# Substitutions in a nanobody directed at Endonuclease V

An arginine on a helix of Endonuclease V, from an unclassified Pseudanabaena, was the most distinctive residue of this site: it met a leucine, an aspartate and another arginine of the starting nanobody at once. The rest of the site extended along that helix and across a neighbouring strand and loops.

Target sequence: MIFAVDVDYRSGKAVAAGIVFHDWEAHTPDSTFITQTDQVAEYQPGEFYKREMPIILLLLEKLPQLPKIIVIDGYVYLDRYQKAGLGYHLYNALNAQAAVIGVAKSRFKDIPTEAEVFRSDSHRPLYVTAIGIEESEARDLIKKMHGNHRLPTMLKAVDRLCRDSLLIPNPSL

Starting nanobody: QVQLVESGGGLVQAGGSLRLSCAASGFTFKPFLAAWYRQAPGKEREWVAAINLLQGDTKYADSVKGRFTISRDNAKNTVYLQMNSLKPEDTAVYYCYVLSVDRYWGQGTQVTVSA

Folding the sequences together gives this model.
């Protein structure tokens, strides 16, 4: 069981969306989940995880069981010295019971070139970090995901679900 | 080419019923969320109901709870909105919305509820 998540913020609210799939080459979600909170922590530099991690944990409570792998929009490690990012904090909050793969669309300052994953014909990489699974394996998995674009089909799907949920006044779907 | 075709709108007296249909075709990827929206003259488009096409969970706007029912027939790729106990306030153009990987909207169908 693989669980991809995304979080979005608008008008003082946070929305988290998640999709379940079982095959890395899946082109359709097996199930989908949404949660929302009005309780959004103030942004503090270096502490982004305090803003996103609580709603991701609420979203995970909707699952019948903990996924083997969680895919987030962001980083596990923020540099080559393994400075802790959102994914690292999430892994620890789950007592190391689920692997976390971070897939970021923009380079964070000191991310090593080894994190780069080029998909299809794209000249702009994704940046893949991981904990609880070998990082080279995580990069190979992200590369083989379904789709002919920089962003895999399933990661595009969770992004769309998350963003469109802010248009629905009642996002508990 | 994806197409969403709404039908079942019309003129009905207050207290009456209508059933809207949204027939979907041409999807490469299986849709996983559907919804109905409506737009009354001079107002912004508002959400009415949603259904998770994979799990069947439904959700409703407060203004329609207990009166409207969203449902699906996945074999026919069709989403329905059963509208009971209609009020003049329900007068609007009703739009089908479907999320696959991308977003899709129908053309809309007019519902008019006379006093």
């Amino acid at each position: 069981m693989i669980f991809a998540v995304d979080v979005d913020y608008r008008s003082g609210k946070a929305v988290a969306a998640g999709i379940v799939f079982h095959d890395w080459e899946a082109h359709t979600p097996d199930s989908t989940f949404i949660t929302q909170t009005d309780q959004v922590a103030e942004y503090q530099p270096g502490e982004f995880y305090k803003r996103e991690m609580p709603i991701i944990l609420l979203l995970l409570e909707k699952l019948p069981q903990l996924p083997k792998i969680i895919v987030i929009d962001g980083y596990v490690y923020l540099d080559r010295y393994q400075k802790a990012g959102l994914g690292y904090h999430l892994y620890n909050a789950l007592n190391a019971q689920a692997a976390v793969i971070g897939v970021a669309k923009s380079r964070f300052k000191d991310i090593p070139t080894e994190a780069e994953v080029f998909r299809s014909d794209s000249h702009r990489p994704l940046y893949v970090t991981a904990i609880g699974i070998e990082e080279s394996e995580a990069r190979d998995l992200i590369k083989k995901m379904h789709g002919n674009h920089r962003l895999p089909t399933m990661l595009k799907a969770v992004d769309r679900l998350c963003r469109d949920s802010l248009l629905i006044p009642n996002p508990s779907l | 080419q994806v197409q969403l075709v709404e039908s079942g709108g019309g003129l009905v007296q207050a207290g009456g019923s209508l059933r809207l249909s949204c027939a979907a075709s041409g999807f490469t990827f299986k849709p996983f969320l559907a919804a109905w929206y409506r737009q009354a003259p001079g107002k912004e488009r508002e959400w009415v109901a949603a259904i998770n096409l994979l799990q069947g969970d439904t959700k409703y706007a407060d203004s329609v709870k207990g009166r409207f029912t969203i449902s699906r027939d996945n074999a026919k790729n069709t989403v329905y909105l059963q509208m009971n106990s209609l009020k003049p306030e329900d007068t609007a153009v009703y739009y089908c919305y479907v999320l696959s990987v991308d977003r899709y909207w129908g053309q809309g169908t007019q519902v008019t509820v006379s006093a």

All structures and effects on binding described here were computed, and none was measured. Residues are numbered sequentially along each chain, not by an antibody scheme. Each variant was made from, and compared with, the best design so far, called the incumbent.

## F32→V

The CDR1 substitution F32→V was predicted to weaken binding greatly. The phenylalanine had lain against target P29, T32, A157 and L161, spanning the strand and helix, whereas the variant could not be placed with confidence. Valine was probably too small to bridge the two.

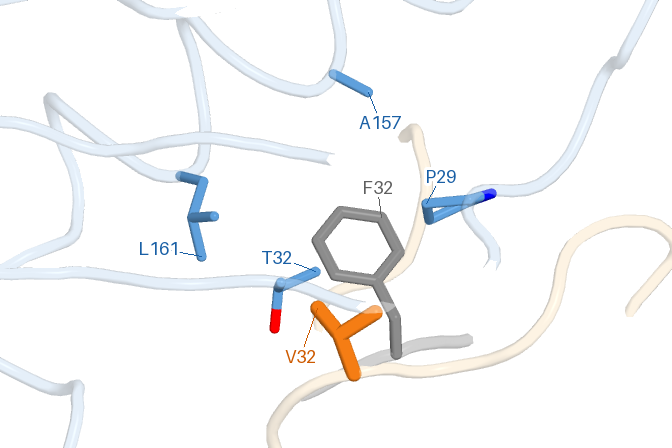
F32→V near target P29, T32, A157 and L161, with the old side chain gray, the new one orange and target residues blue. These views use one predicted model apiece and draw its polar contacts as dashes; the text follows the consensus of the predictions, so the two can differ.

## N52→S

With N52→S in CDR2, computed binding went down. The asparagine had donated or accepted a hydrogen bond at target T32, and no reliable pose emerged with serine. The shorter side chain may have lost that bond without reaching another partner.

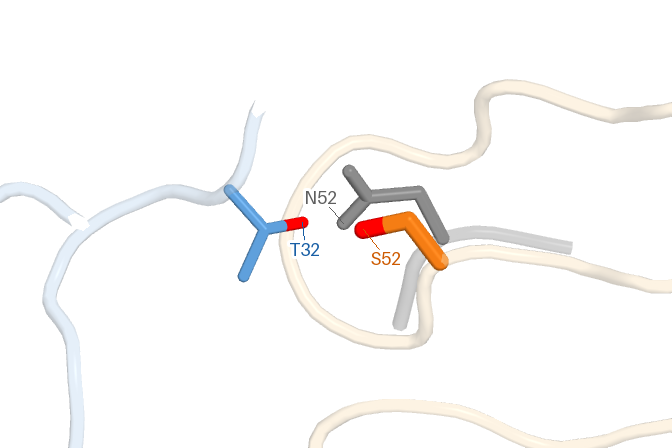
N52→S beside target T32.

## Q55→F

Q55→F, also in CDR2, ranked far lower. Glutamine had rested on target S31 and hydrogen-bonded to the backbone of T32. The variant's pose was uncertain, but a bulky ring with no polar group plausibly suited this stretch of strand poorly.

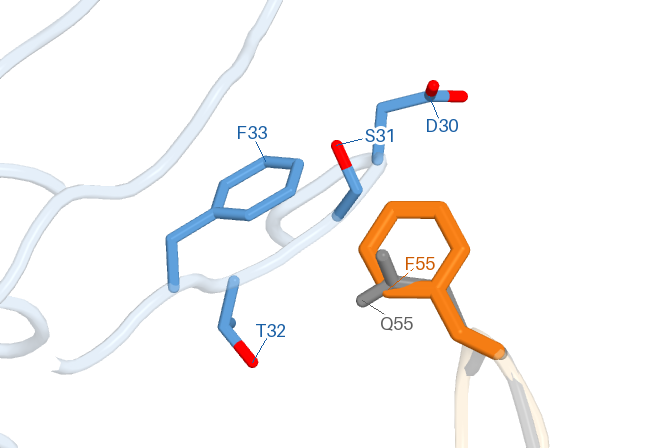
Q55→F, laid onto the earlier design's pose, with target D30, S31, T32 and F33.

## L33→G

Predicted binding was essentially unchanged by L33→G in CDR1. Leucine had only grazed target L161, I168 and L173, and glycine grazed I168 alone. The pose shifted: binder W47 exchanged target I168 and P169 for L167, while binder A50 met L167 and binder N52 met I168. These gains and losses may have cancelled, and the starting design remained the incumbent.

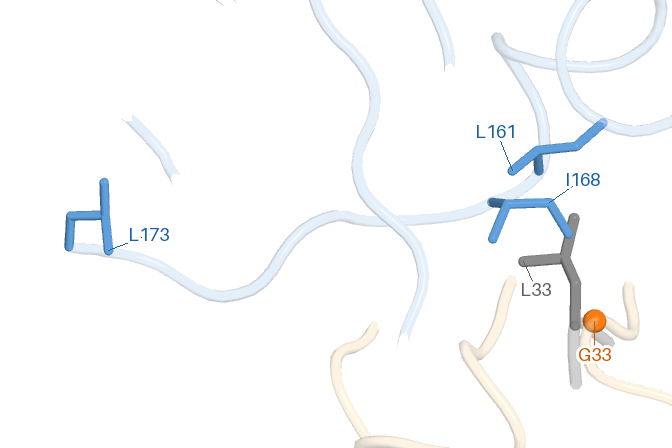
L33→G with target L161, I168 and L173.

## N52→Y + V101→P

The pair N52→Y + V101→P outperformed the incumbent in silico and was carried forward. In CDR2, tyrosine gave up the hydrogen bond to target T32 but lay against I34, L161 and S165, hydrogen-bonding to the last. In CDR3, proline kept valine's contact with target T153, traded K156 for A157 and made a backbone hydrogen bond to R160. Binder R103 stopped packing against target D164, though their salt bridge survived.

The ring may have covered more nonpolar surface, and proline may have stiffened its loop, but neither substitution was tested alone.

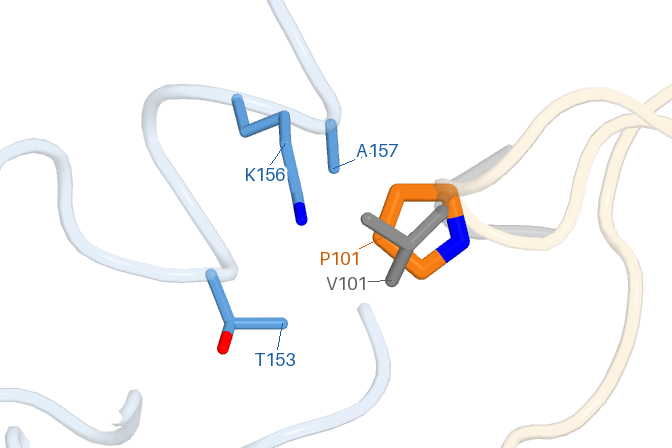
V101→P with target T153, K156 and A157.

## L54→V

Computed binding fell sharply with L54→V in CDR2. Leucine had covered target P29 and S31, and the variant had no dependable pose. Valine, one carbon smaller, may have lacked the reach for this patch.

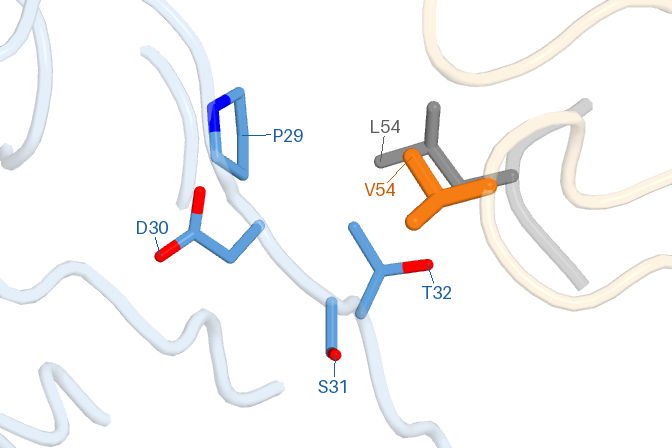
L54→V with target P29, D30, S31 and T32.

## K59→R

The CDR2 variant K59→R ranked higher and became the incumbent. Although the lysine had touched target N170 and L173 in the starting design, it had no consistent partner by this stage, and neither did arginine. The contacts did not explain the gain.

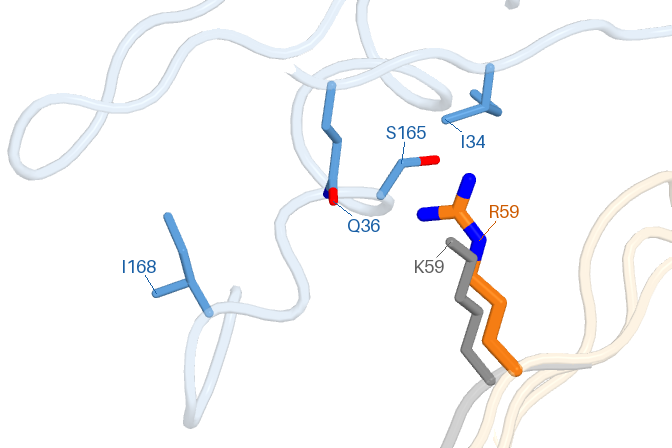
K59→R with target I34, Q36, S165 and I168.

## F29→Y

F29→Y in CDR1 was predicted to strengthen binding and was retained. The ring still sat against target H27 and H146, and now also formed a hydrogen bond to H146. The added hydroxyl probably gave the histidine a polar partner at no cost to aromatic packing.

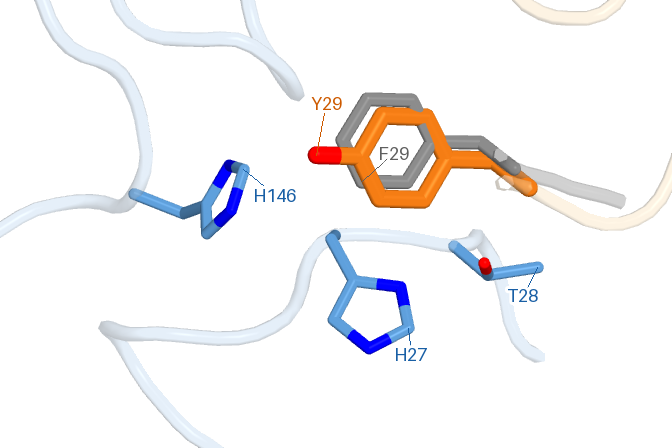
F29→Y with target H27, T28 and H146.

## L99→N + R103→Y

Together, L99→N + R103→Y in CDR3 greatly reduced predicted binding. Leucine had lain on target R160 and L161, while arginine had rested against R160, despite their like charges, and formed a salt bridge with D164. No trustworthy pose was obtained. Loss of the nonpolar contact, the charge pair or both could have been responsible.

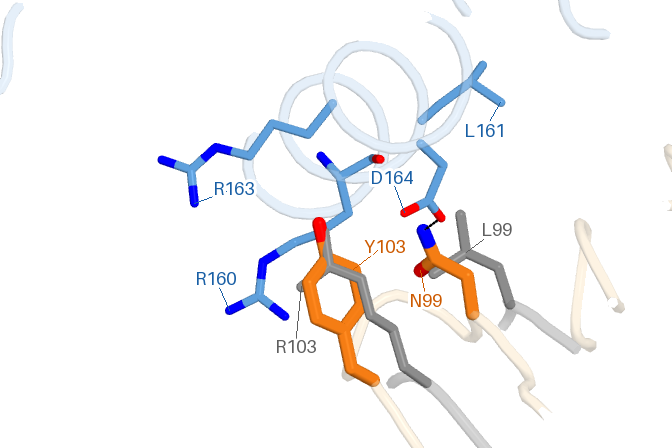
L99→N + R103→Y with target R160, L161, R163 and D164.

## L99→I

L99→I underperformed in silico by a wide margin. Leucine's fit against target R160 and L161 gave way to an uncertain pose. Because isoleucine has the same size and similar hydrophobicity, its branching next to the backbone was the likely difficulty.

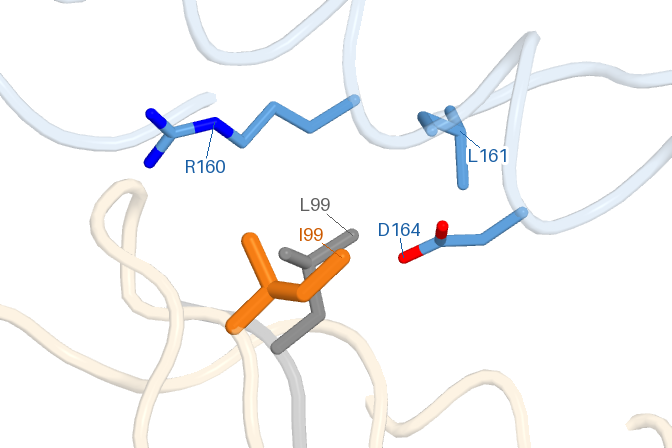
L99→I with target R160, L161 and D164.

## Y52→N + L54→I

The variant Y52→N + L54→I ranked lower. The restored asparagine recovered its hydrogen bond to target T32 but surrendered tyrosine's contacts with I34, L161 and S165. Isoleucine kept target P29 and S31 and added D30. Elsewhere, binder Q55 regained its bond to the target T32 backbone, and binder R59 met target L167. Losing the ring may have outweighed these additions, although the two substitutions were not separated.

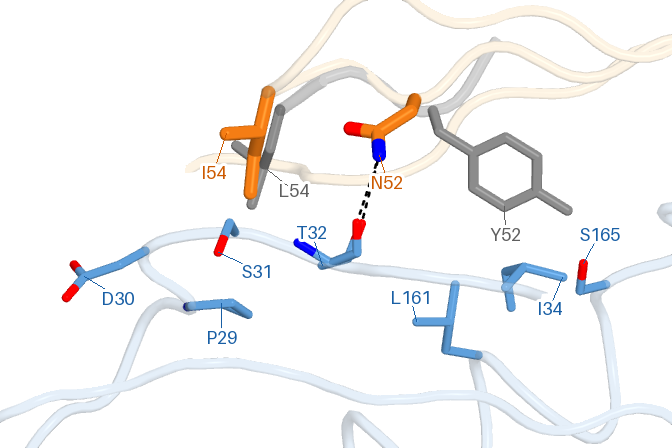
Y52→N + L54→I with target P29, D30, S31, T32, I34, L161 and S165.

## R103→K

Predicted binding was much reduced by R103→K. Arginine had leaned on target R160 and paired with D164, whereas the lysine variant could not be reliably positioned. Positive charge alone appeared insufficient, perhaps because the site called for arginine's longer reach and flat guanidinium group.

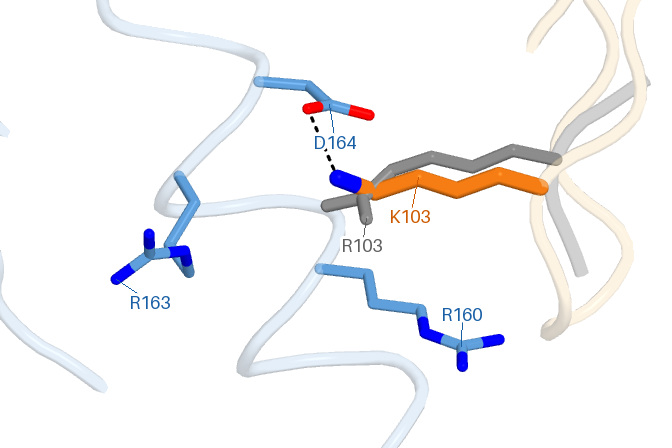
R103→K with target R160, R163 and D164.

## Y97→R

With Y97→R in CDR3, computed binding went down steeply. Tyrosine had both packed against and hydrogen-bonded to target D164, and arginine replaced these contacts with a salt bridge. Since binder R103 already paired with that aspartate, a second cation may have offered too little to repay the loss of the ring.

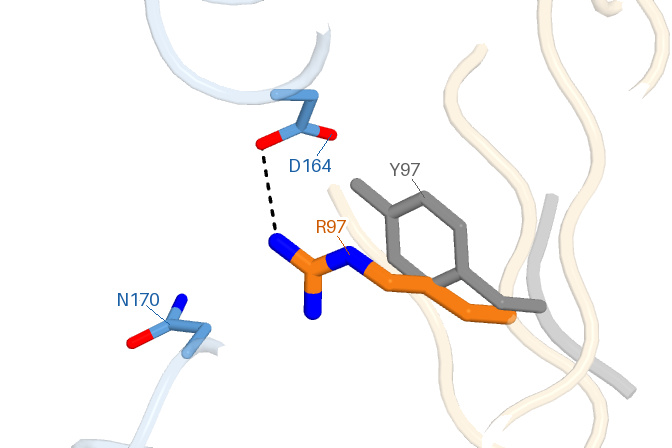
Y97→R with target D164 and N170.

## L99→V

L99→V was predicted to weaken binding severely. Where leucine had packed against target R160 and L161, valine only brushed R160 and D164. Binder P101 gained contact with target K156, but binder D102 lost its salt bridge to R160. As with isoleucine, the result suggested a need for leucine's particular shape.

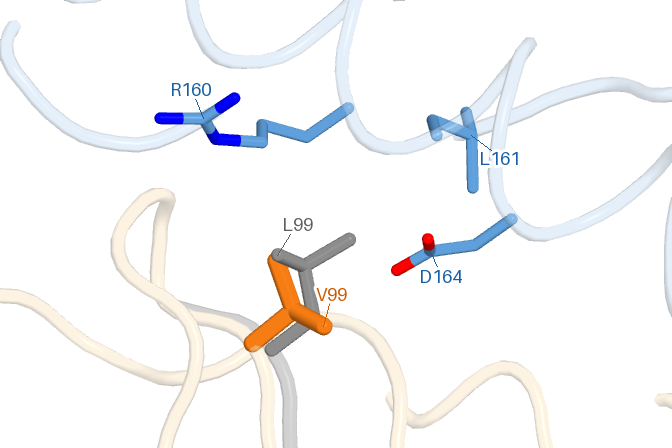
L99→V with target R160, L161 and D164.

## Y29→R + R103→K

Y29→R + R103→K ranked far below the incumbent. Tyrosine had engaged target H27 and H146, and arginine had engaged R160 and D164, but the variant yielded no convincing pose. R103→K had caused a large predicted loss by itself, so the effect of Y29→R could not be judged.

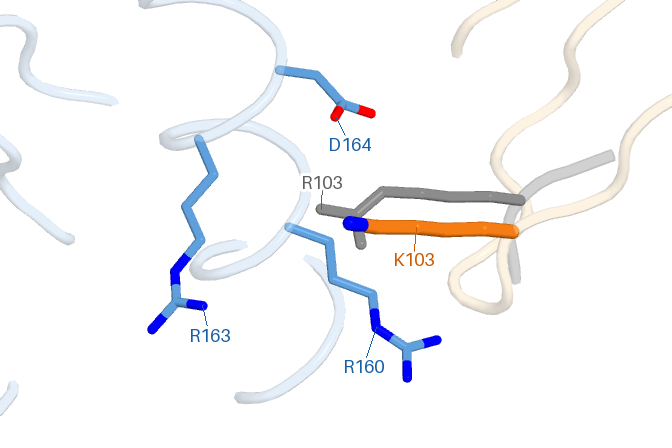
R103→K in the double variant, with target R160, R163 and D164.

## The design with F29→Y + N52→Y + K59→R + V101→P

The best design carried these four substitutions and ranked far higher than the starting nanobody. Its interface was predicted with moderate confidence.

Final sequence: QVQLVESGGGLVQAGGSLRLSCAASGFTYKPFLAAWYRQAPGKEREWVAAIYLLQGDTRYADSVKGRFTISRDNAKNTVYLQMNSLKPEDTAVYYCYVLSPDRYWGQGTQVTVSA

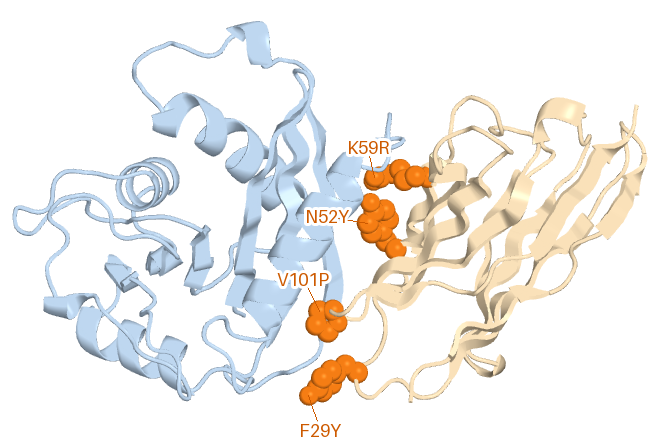
The final complex, with the target pale blue, the binder pale orange and side chains that differ from the start as orange spheres.

The predictions favored aromatic side chains in the binder's CDR1 and CDR2: F32 between the target's strand and helix, Y29 against H27 and H146, and Y52 across I34 and L161 with a hydrogen bond to S165. Y52 was favored in company with P101, whose backbone bonded to target R160. Along the helix, they favored leucine at binder position 99, and Y97 and R103 around target D164, while the unvaried D102 supplied a salt bridge to R160. Binder L54 and Q55 covered the start of the strand, and arginine was preferred at 59 for no evident structural reason.

The predictions disfavored valine at binder positions 32 and 54, serine at 52, phenylalanine at 55, arginine at 97, β-branched residues at 99 and lysine at 103. On this surface, they rewarded added hydrogen bonds where packing was preserved, and matching only the charge or hydrophobicity of a well-fitted side chain was not enough.